Biochemist: This site on an archaeal inosine/xanthosine triphosphatase mixes exposed hydrocarbon with charged groups. How can a 65-residue minibinder cover the first without stranding the second away from water?

The target: MILNIGSKNIVKIEALKETINDYKFLSDAKIITKDINSDVSEQPMTIDETVDGAINRAKASYGDCDYSIGIESGFMKVKNAKTGYMEVTVCAIHDGTDTSLGFSSCFECPPKVMKNILDKDQDLTQACNSVGLTADPKLGQAQGMIGILTKGRVKRKDYTKQAITMALIQLDNRELYN

The starting binder: SFYDFFLAIEDEEARSFFADAAIDTAEEYGYDADSDDGDFFSDDEDNEEIQDEVYEEYEEWLASR

This is the structural model for those sequences.
């Protein structure tokens, strides 16, 4: 079993490695990392753009593998959210013909963070830094903004694993999705 | 390669420590470790110092467990 992941981001790669250990048909898979451009903006601002980024990474990394994986973080428009947006991570899994999707849990960013993204053309990391959202030295940089906002209850890896798990539903239940 | 070493770590706690050390080290060198821009953990000579520091921190952590 060979899995290509269209990313060099170690958080995404770790999330994939940990998630597949729960699946008998994937637990011994070799993961190959690929440096892939999403061909969407650095900060996707709609669900369609965020999904396109994940799909583009999965399809561009496909070749000499059983499956390819693309993971993209971005925003979706949510009318009744305080800022009109929620942050989400999308996983796309491609088998050479078909693409399966899964989403993470999603959350509303602080309004000052969203203002920096919308008005200053900053990505999420830049926007967090501009308002002084910095990692707790005890938790390290791996926690991400979600780790800061949840006070360590959820790390970026945790909700990335959720997106992967949701995308795996179809592969783990092929007869139900034919 | 750096990714091959990381992915070969079977112990989940040890693998998680290695990933956290990699992120923290890359950020000390001024890189955004959460970005998909650039491969600062590649085997290129310019990245060797970052990799060596991560390996050293990992080995020290293993020895102190």
């Amino acid at each position: 079993m060979i899995l290509n992941i269209g990313s060099k981001n170690i958080v995404k790669i770790e999330a994939l490695k940990e998630t597949i250990n729960d699946y008998k048909f994937l637990s011994d898979a070799k993961i190959i990392t690929k440096d892939i451009n999403s061909d969407v903006s650095e900060q996707p601002m709609t669900i369609d753009e965020t999904v396109d980024g994940a799909i583009n990474r999965a399809k561009a990394s496909y070749g000499d593998c059983d499956y390819s994986i693309g993971i993209e973080s971005g925003f979706m428009k949510v009318k009744n959210a305080k800022t009109g947006y929620m942050e989400v991570t999308v996983c796309a899994i491609h088998d050479g013909t078909d693409t399966s999707l899964g989403f993470s849990s999603c959350f509303e960013c602080p309004p000052k963070v969203m203002k920096n993204i919308l008005d200053k053309d900053q990505d999420l990391t830049q926007a967090c830094n501009s308002v002084g959202l910095t990692a707790d030295p005890k938790l390290g940089q791996a926690q991400g903004m979600i780790g800061i906002l949840t006070k360590g209850r959820v790390k970026r890896k945790d909700y990335t694993k959720q997106a992967i798990t949701m995308a795996l539903i179809q592969l783990d239940n092929r007869e139900l999705y034919n | 390669s750096f990714y091959d070493f990381f992915l070969a770590i079977e112990d989940e706690e040890a693998r998680s420590f290695f990933a956290d050390a990699a992120i923290d080290t890359a950020e000390e060198y001024g890189y955004d470790a959460d970005s998909d821009d650039g491969d600062f953990f590649s085997d290129d000579e310019d990245n060797e110092e970052i990799q060596d520091e991560v390996y050293e921190e990992y080995e020290e952590w293993l020895a102190s467990r």

Structural biologist: Every structure and binding verdict here is a computed prediction, not a measurement. Each design faces the incumbent, the best so far.

Biochemist: Binder I23, in helix 2, touches target I10, Q141 and A142. Which ranks higher, I23→K or the start?

Structural biologist: The start is predicted to bind more strongly, and stays. Lysine only grazes target V11, Q141 and A142, probably because a charge suits this largely nonpolar patch poorly.

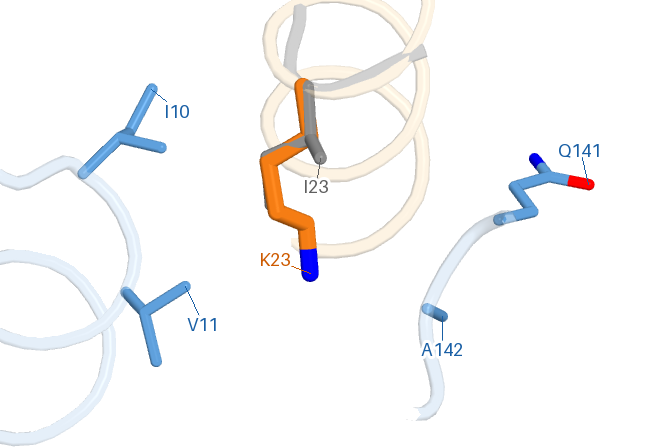
I23→K with target I10, V11, Q141 and A142, showing the old side chain gray, the new orange and target residues blue. These views use one predicted model apiece and draw its polar contacts as dashes; the description keeps to bonds found in a majority of the models.

Biochemist: Binder R15 rests against target K17, and loop residue D32 lies near target D123. Which binds more tightly, R15→A with D32→G, or the incumbent?

Structural biologist: The incumbent, by prediction. A15 merely brushes target E14 and K17, G32 brushes target T125, and binder D24 loses its hydrogen bond to target Q141. Lost contact may outweigh any relief from like charges.

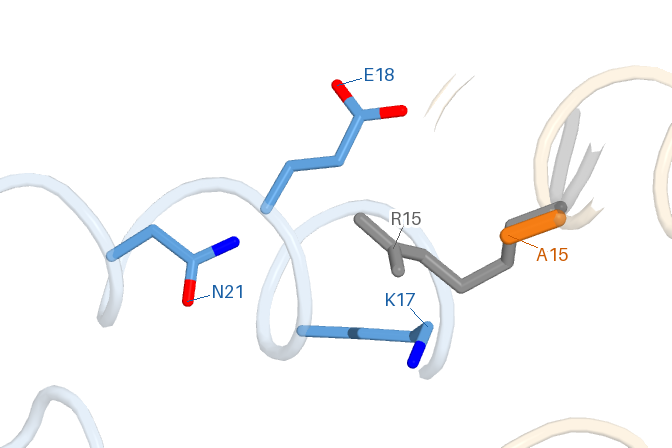
R15→A with target K17, E18 and N21.

Biochemist: Binder A19 touches target I10, E27 touches target Q141, and S64 has no lasting contact. Should A19→V, E27→V and S64→A keep, gain or lose binding?

Structural biologist: A gain is predicted, making this the incumbent. V19 reaches target I10 and E14, V27 meets target K138, Q141 and A142, and A64 stays uninvolved. The valines plausibly improve nonpolar contact, though no mutation is isolated.

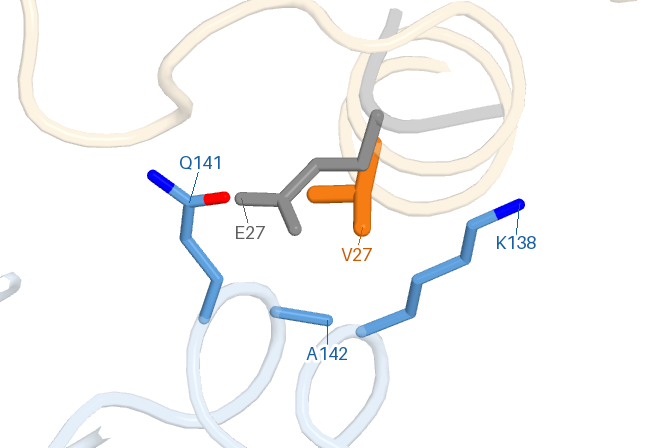
E27→V with target K138, Q141 and A142.

Biochemist: Binder F6, in helix 1, covers target I10, I13 and E14, while I23 now meets target I10, V11 and A142. Are F6→L and I23→V likely to strengthen binding?

Structural biologist: Yes, in the model, and both carry forward. L6 retains target I10, V23 retains target A142, and binder V19 gains target V11. Smaller side chains might let the helices settle differently, but the contacts don't clearly explain it.

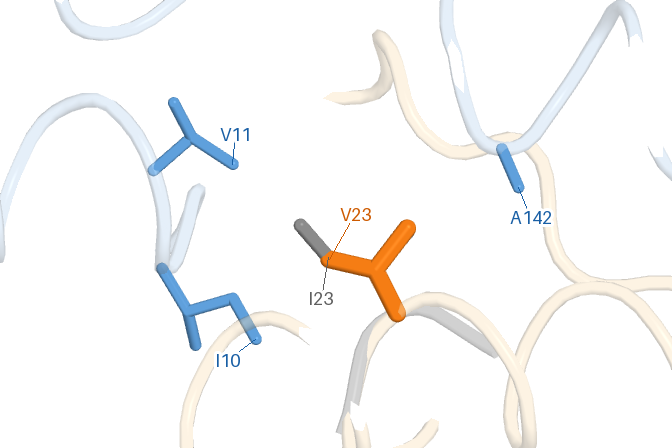
I23→V with target I10, V11 and A142.

Biochemist: Binder D24 grazes target A142, Y31 grazes target Q141, and D37 sits near target D35. Is D24→M with Y31→H and D37→N a gain, a loss or neutral?

Structural biologist: Neutral, as computed, so the incumbent stands. M24 lies against target L139 and A142, while H31 and N37 make only glancing contact. Extra contact and one less repulsion apparently bring no net benefit.

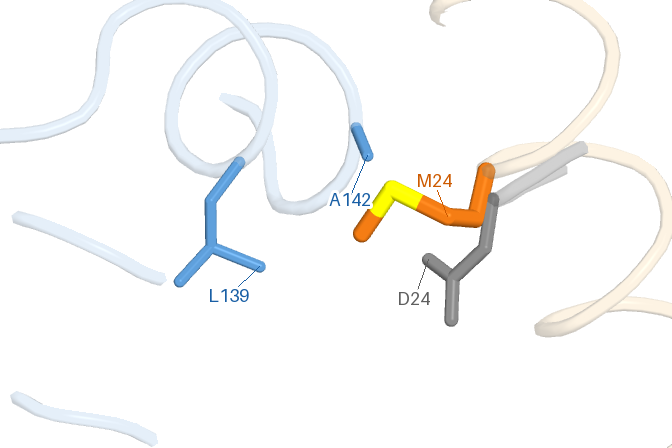
D24→M with target L139 and A142.

Biochemist: Binder loop residue D36 forms salt bridges with target K12 and R57 and hydrogen bonds with target S7 and the K8 backbone. L6 touches target I10, and D37 neighbours target D35. Could L6→M, D36→V and D37→N cost some grip?

Structural biologist: Yes, the predicted grip loosens greatly. M6 touches target I10 and I13, and N37 target K8, but V36 has only a backbone hydrogen bond to target I10. Losing the carboxylate from that basic pocket is the likeliest cause.

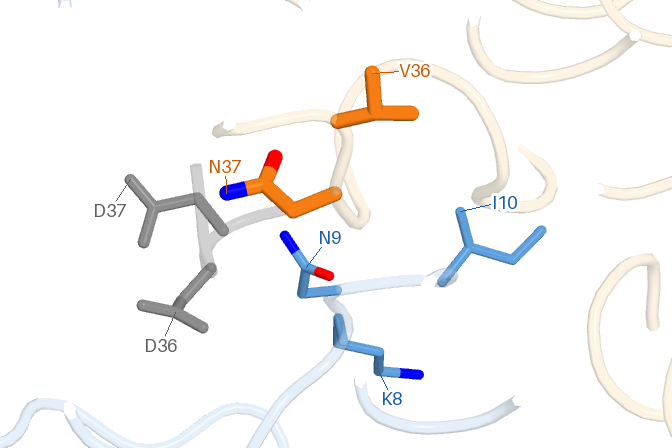
D36→V and D37→N with target K8, N9 and I10, the old binder overlaid on the new pose.

Biochemist: Binder L7 nestles against target I13, K17 and I31, and V23 against target A142. How does L7→E with V23→I rank against the incumbent?

Structural biologist: The incumbent is predicted to bind far more strongly. I23 reaches target I10, V11 and A142, but E7 finds no stable partner, and binder Y3 loses target K8 and I13. Charge at a hydrophobic contact probably unseats helix 1.

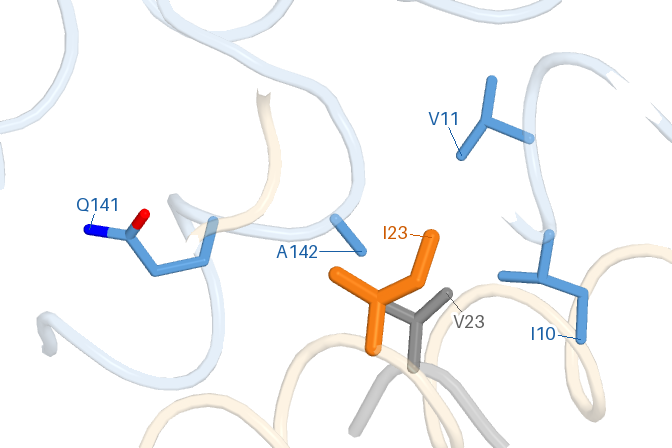
V23→I with target I10, V11, Q141 and A142.

Biochemist: The backbone of binder A33, in the loop, hydrogen-bonds to target N9. Which binds more tightly, A33→P or the incumbent?

Structural biologist: The proline design is predicted to, and it takes over. P33 keeps that bond and adds contact with target Q141 and R156. Its ring probably supplies useful surface and may stiffen the loop.

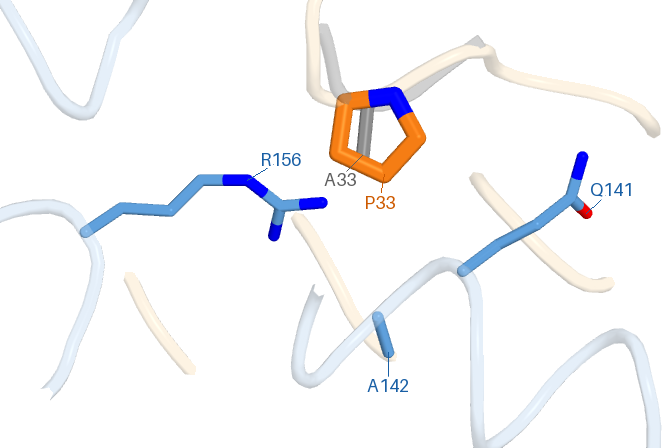
A33→P with target Q141, A142 and R156.

Biochemist: Binder Y3 lies against target K8, I10 and I13 and hydrogen-bonds to that lysine's backbone. Is Y3→M expected to keep, gain or lose binding?

Structural biologist: It is expected to lose a great deal. Methionine touches the same residues without the hydrogen bond, and binder L7 slips off target K17 and I31. Tyrosine's ring and hydroxyl seem to position helix 1.

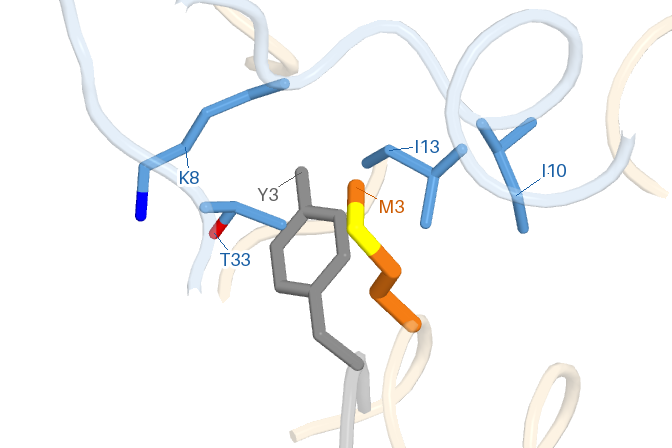
Y3→M with target K8, I10, I13 and T33.

Biochemist: Binder V27 touches target A142, and D36 pairs with target K12 and R57. Are V27→I and D36→F likely to strengthen binding?

Structural biologist: No, predicted binding is far weaker. I27 meets target Q141, but F36 makes no lasting contact. A bulky, uncharged ring presumably cannot stand in for aspartate in that pocket.

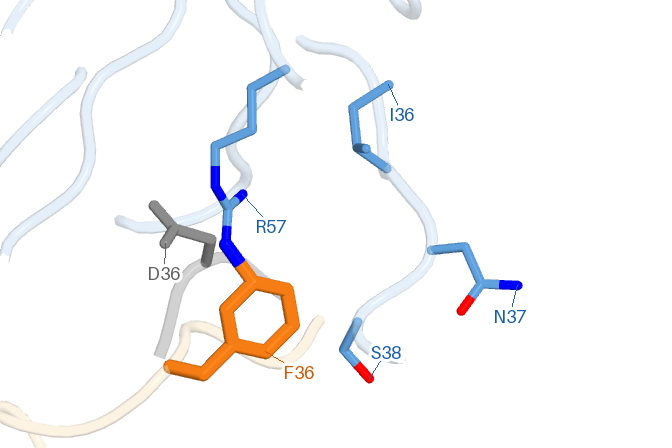
D36→F with target I36, N37, S38 and R57, the old binder overlaid on the new pose.

Biochemist: Binder L7 contacts target I13, K17 and I31, V19 contacts target I10, V11 and E14, and D36 occupies the basic pocket. How would you label L7→V, V19→L and D36→H: gain, loss or neutral?

Structural biologist: A large predicted loss. The binder cannot be placed reliably, so its new contacts are unknown. Removing the aspartate again is a plausible cause, but either other mutation could contribute.

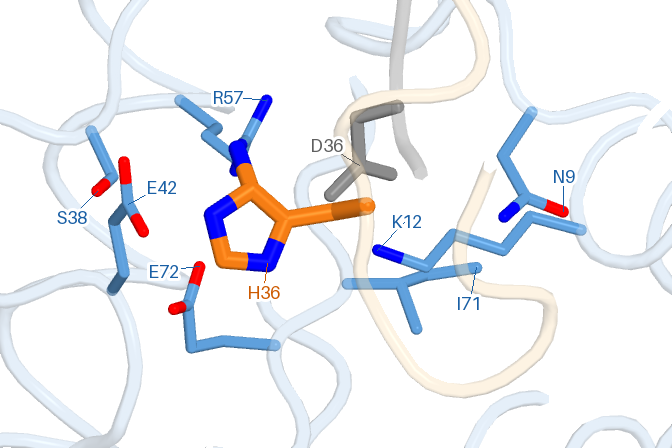
D36→H with target N9, K12, S38, E42, R57, I71 and E72.

Biochemist: In the binder's loop, G38 skims target K8 and F41 leans on target I10. Could G38→A with F41→V loosen the grip?

Structural biologist: Yes, sharply, in the model. Neither replacement holds a target contact, and binder V23 loses target I10. Valine may lack the reach, or the loop may need glycine's flexibility; this pair cannot separate the two.

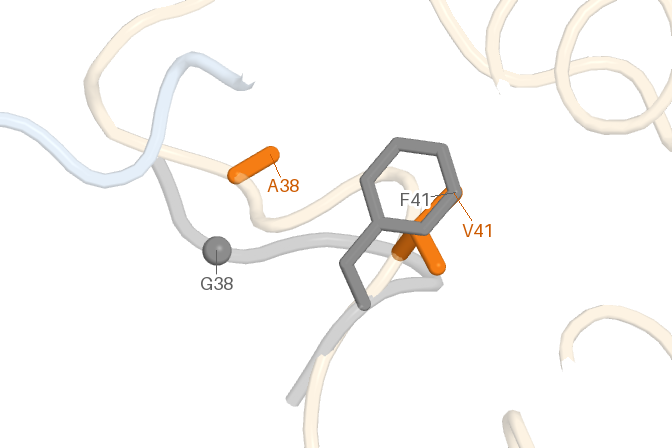
G38→A and F41→V, the old binder overlaid on the new pose, with no target residue near enough to draw.

Biochemist: Take binder L7, against target I13, K17 and I31. Which ranks higher, L7→D alone or the incumbent?

Structural biologist: The incumbent, by a wide predicted margin. D7 forms a salt bridge with target K17 but approaches the negative target E14, and binder Y3 again loses target K8 and I13. An ion pair apparently cannot replace leucine's hydrophobic fit.

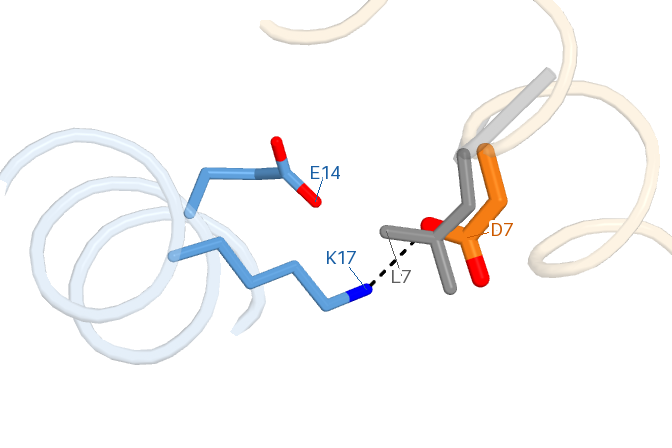
L7→D with target E14 and K17, the old binder overlaid on the new pose.

Biochemist: Binder E12, in helix 2, touches the similarly charged target E18. Which binds more tightly, E12→D or the incumbent?

Structural biologist: Neither; the predictions look equivalent, so E12 stays. D12 still touches target E18, suggesting that shortening the side chain changes little while the charge remains.

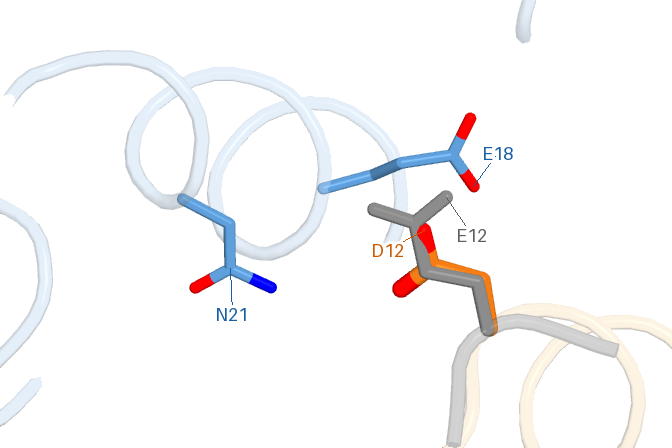
E12→D with target E18 and N21.

Biochemist: Binder V19 sits against target I10, V11 and E14, and D32 grazes target T125. Should V19→S with D32→E keep, gain or lose binding?

Structural biologist: A heavy loss is predicted. S19 hydrogen-bonds to target E14 but gives up target I10 and V11, while E32 hydrogen-bonds to target T125 but nears target D123. Lost nonpolar cover, added repulsion or both may outweigh the new bonds.

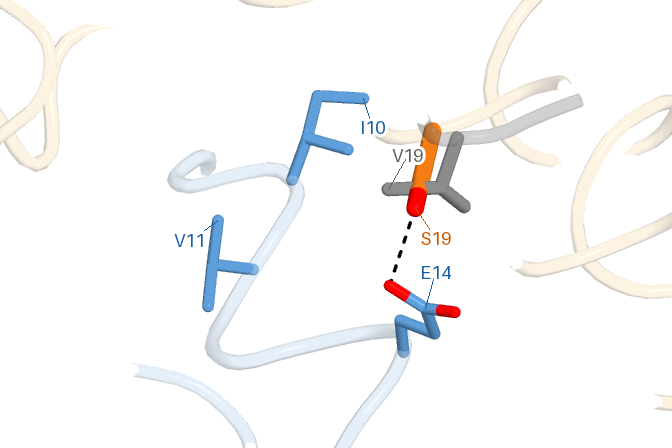
V19→S with target I10, V11 and E14.

Biochemist: Which design is best overall?

Structural biologist: The one carrying F6→L, A19→V, I23→V, E27→V, A33→P and S64→A. It is predicted to bind far better than the start, with a confidently modelled interface.

Its sequence: SFYDFLLAIEDEEARSFFVDAAVDTAVEYGYDPDSDDGDFFSDDEDNEEIQDEVYEEYEEWLAAR

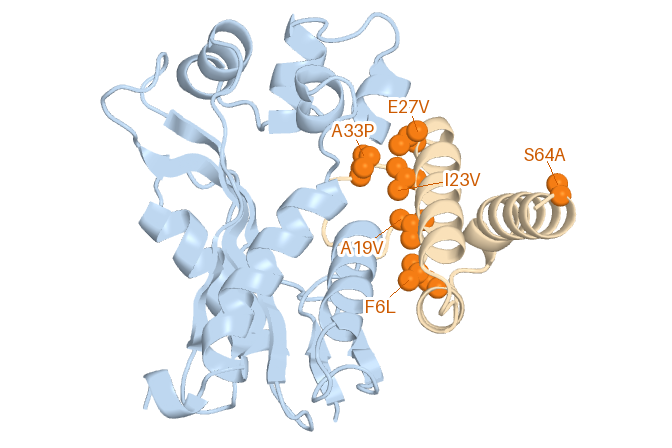
The final complex, with the target pale blue, the binder pale orange and side chains that differ from the start as orange spheres.

Biochemist: What does this target want from a binder?

Structural biologist: The predictions favor hydrophobic helix faces beside an acidic loop anchor. In helix 1, that means tyrosine at 3, bonded to the target K8 backbone, and leucine at 7, against target I13, K17 and I31. Single mutations support both, as well as proline at binder position 33.

The other preferences are inferred from combined mutations. Binder position 36 favors aspartate, pairing with target K12 and R57. Leucine at 6 and valines at 19, 23 and 27 suit the surface around target I10, V11 and A142, and binder G38 and F41 are best kept together.

The predictions argue against acids at binder position 7, lysine at 23 and giving up the carboxylate at 36. Nor do they favor trading nonpolar contact for a new hydrogen bond or salt bridge.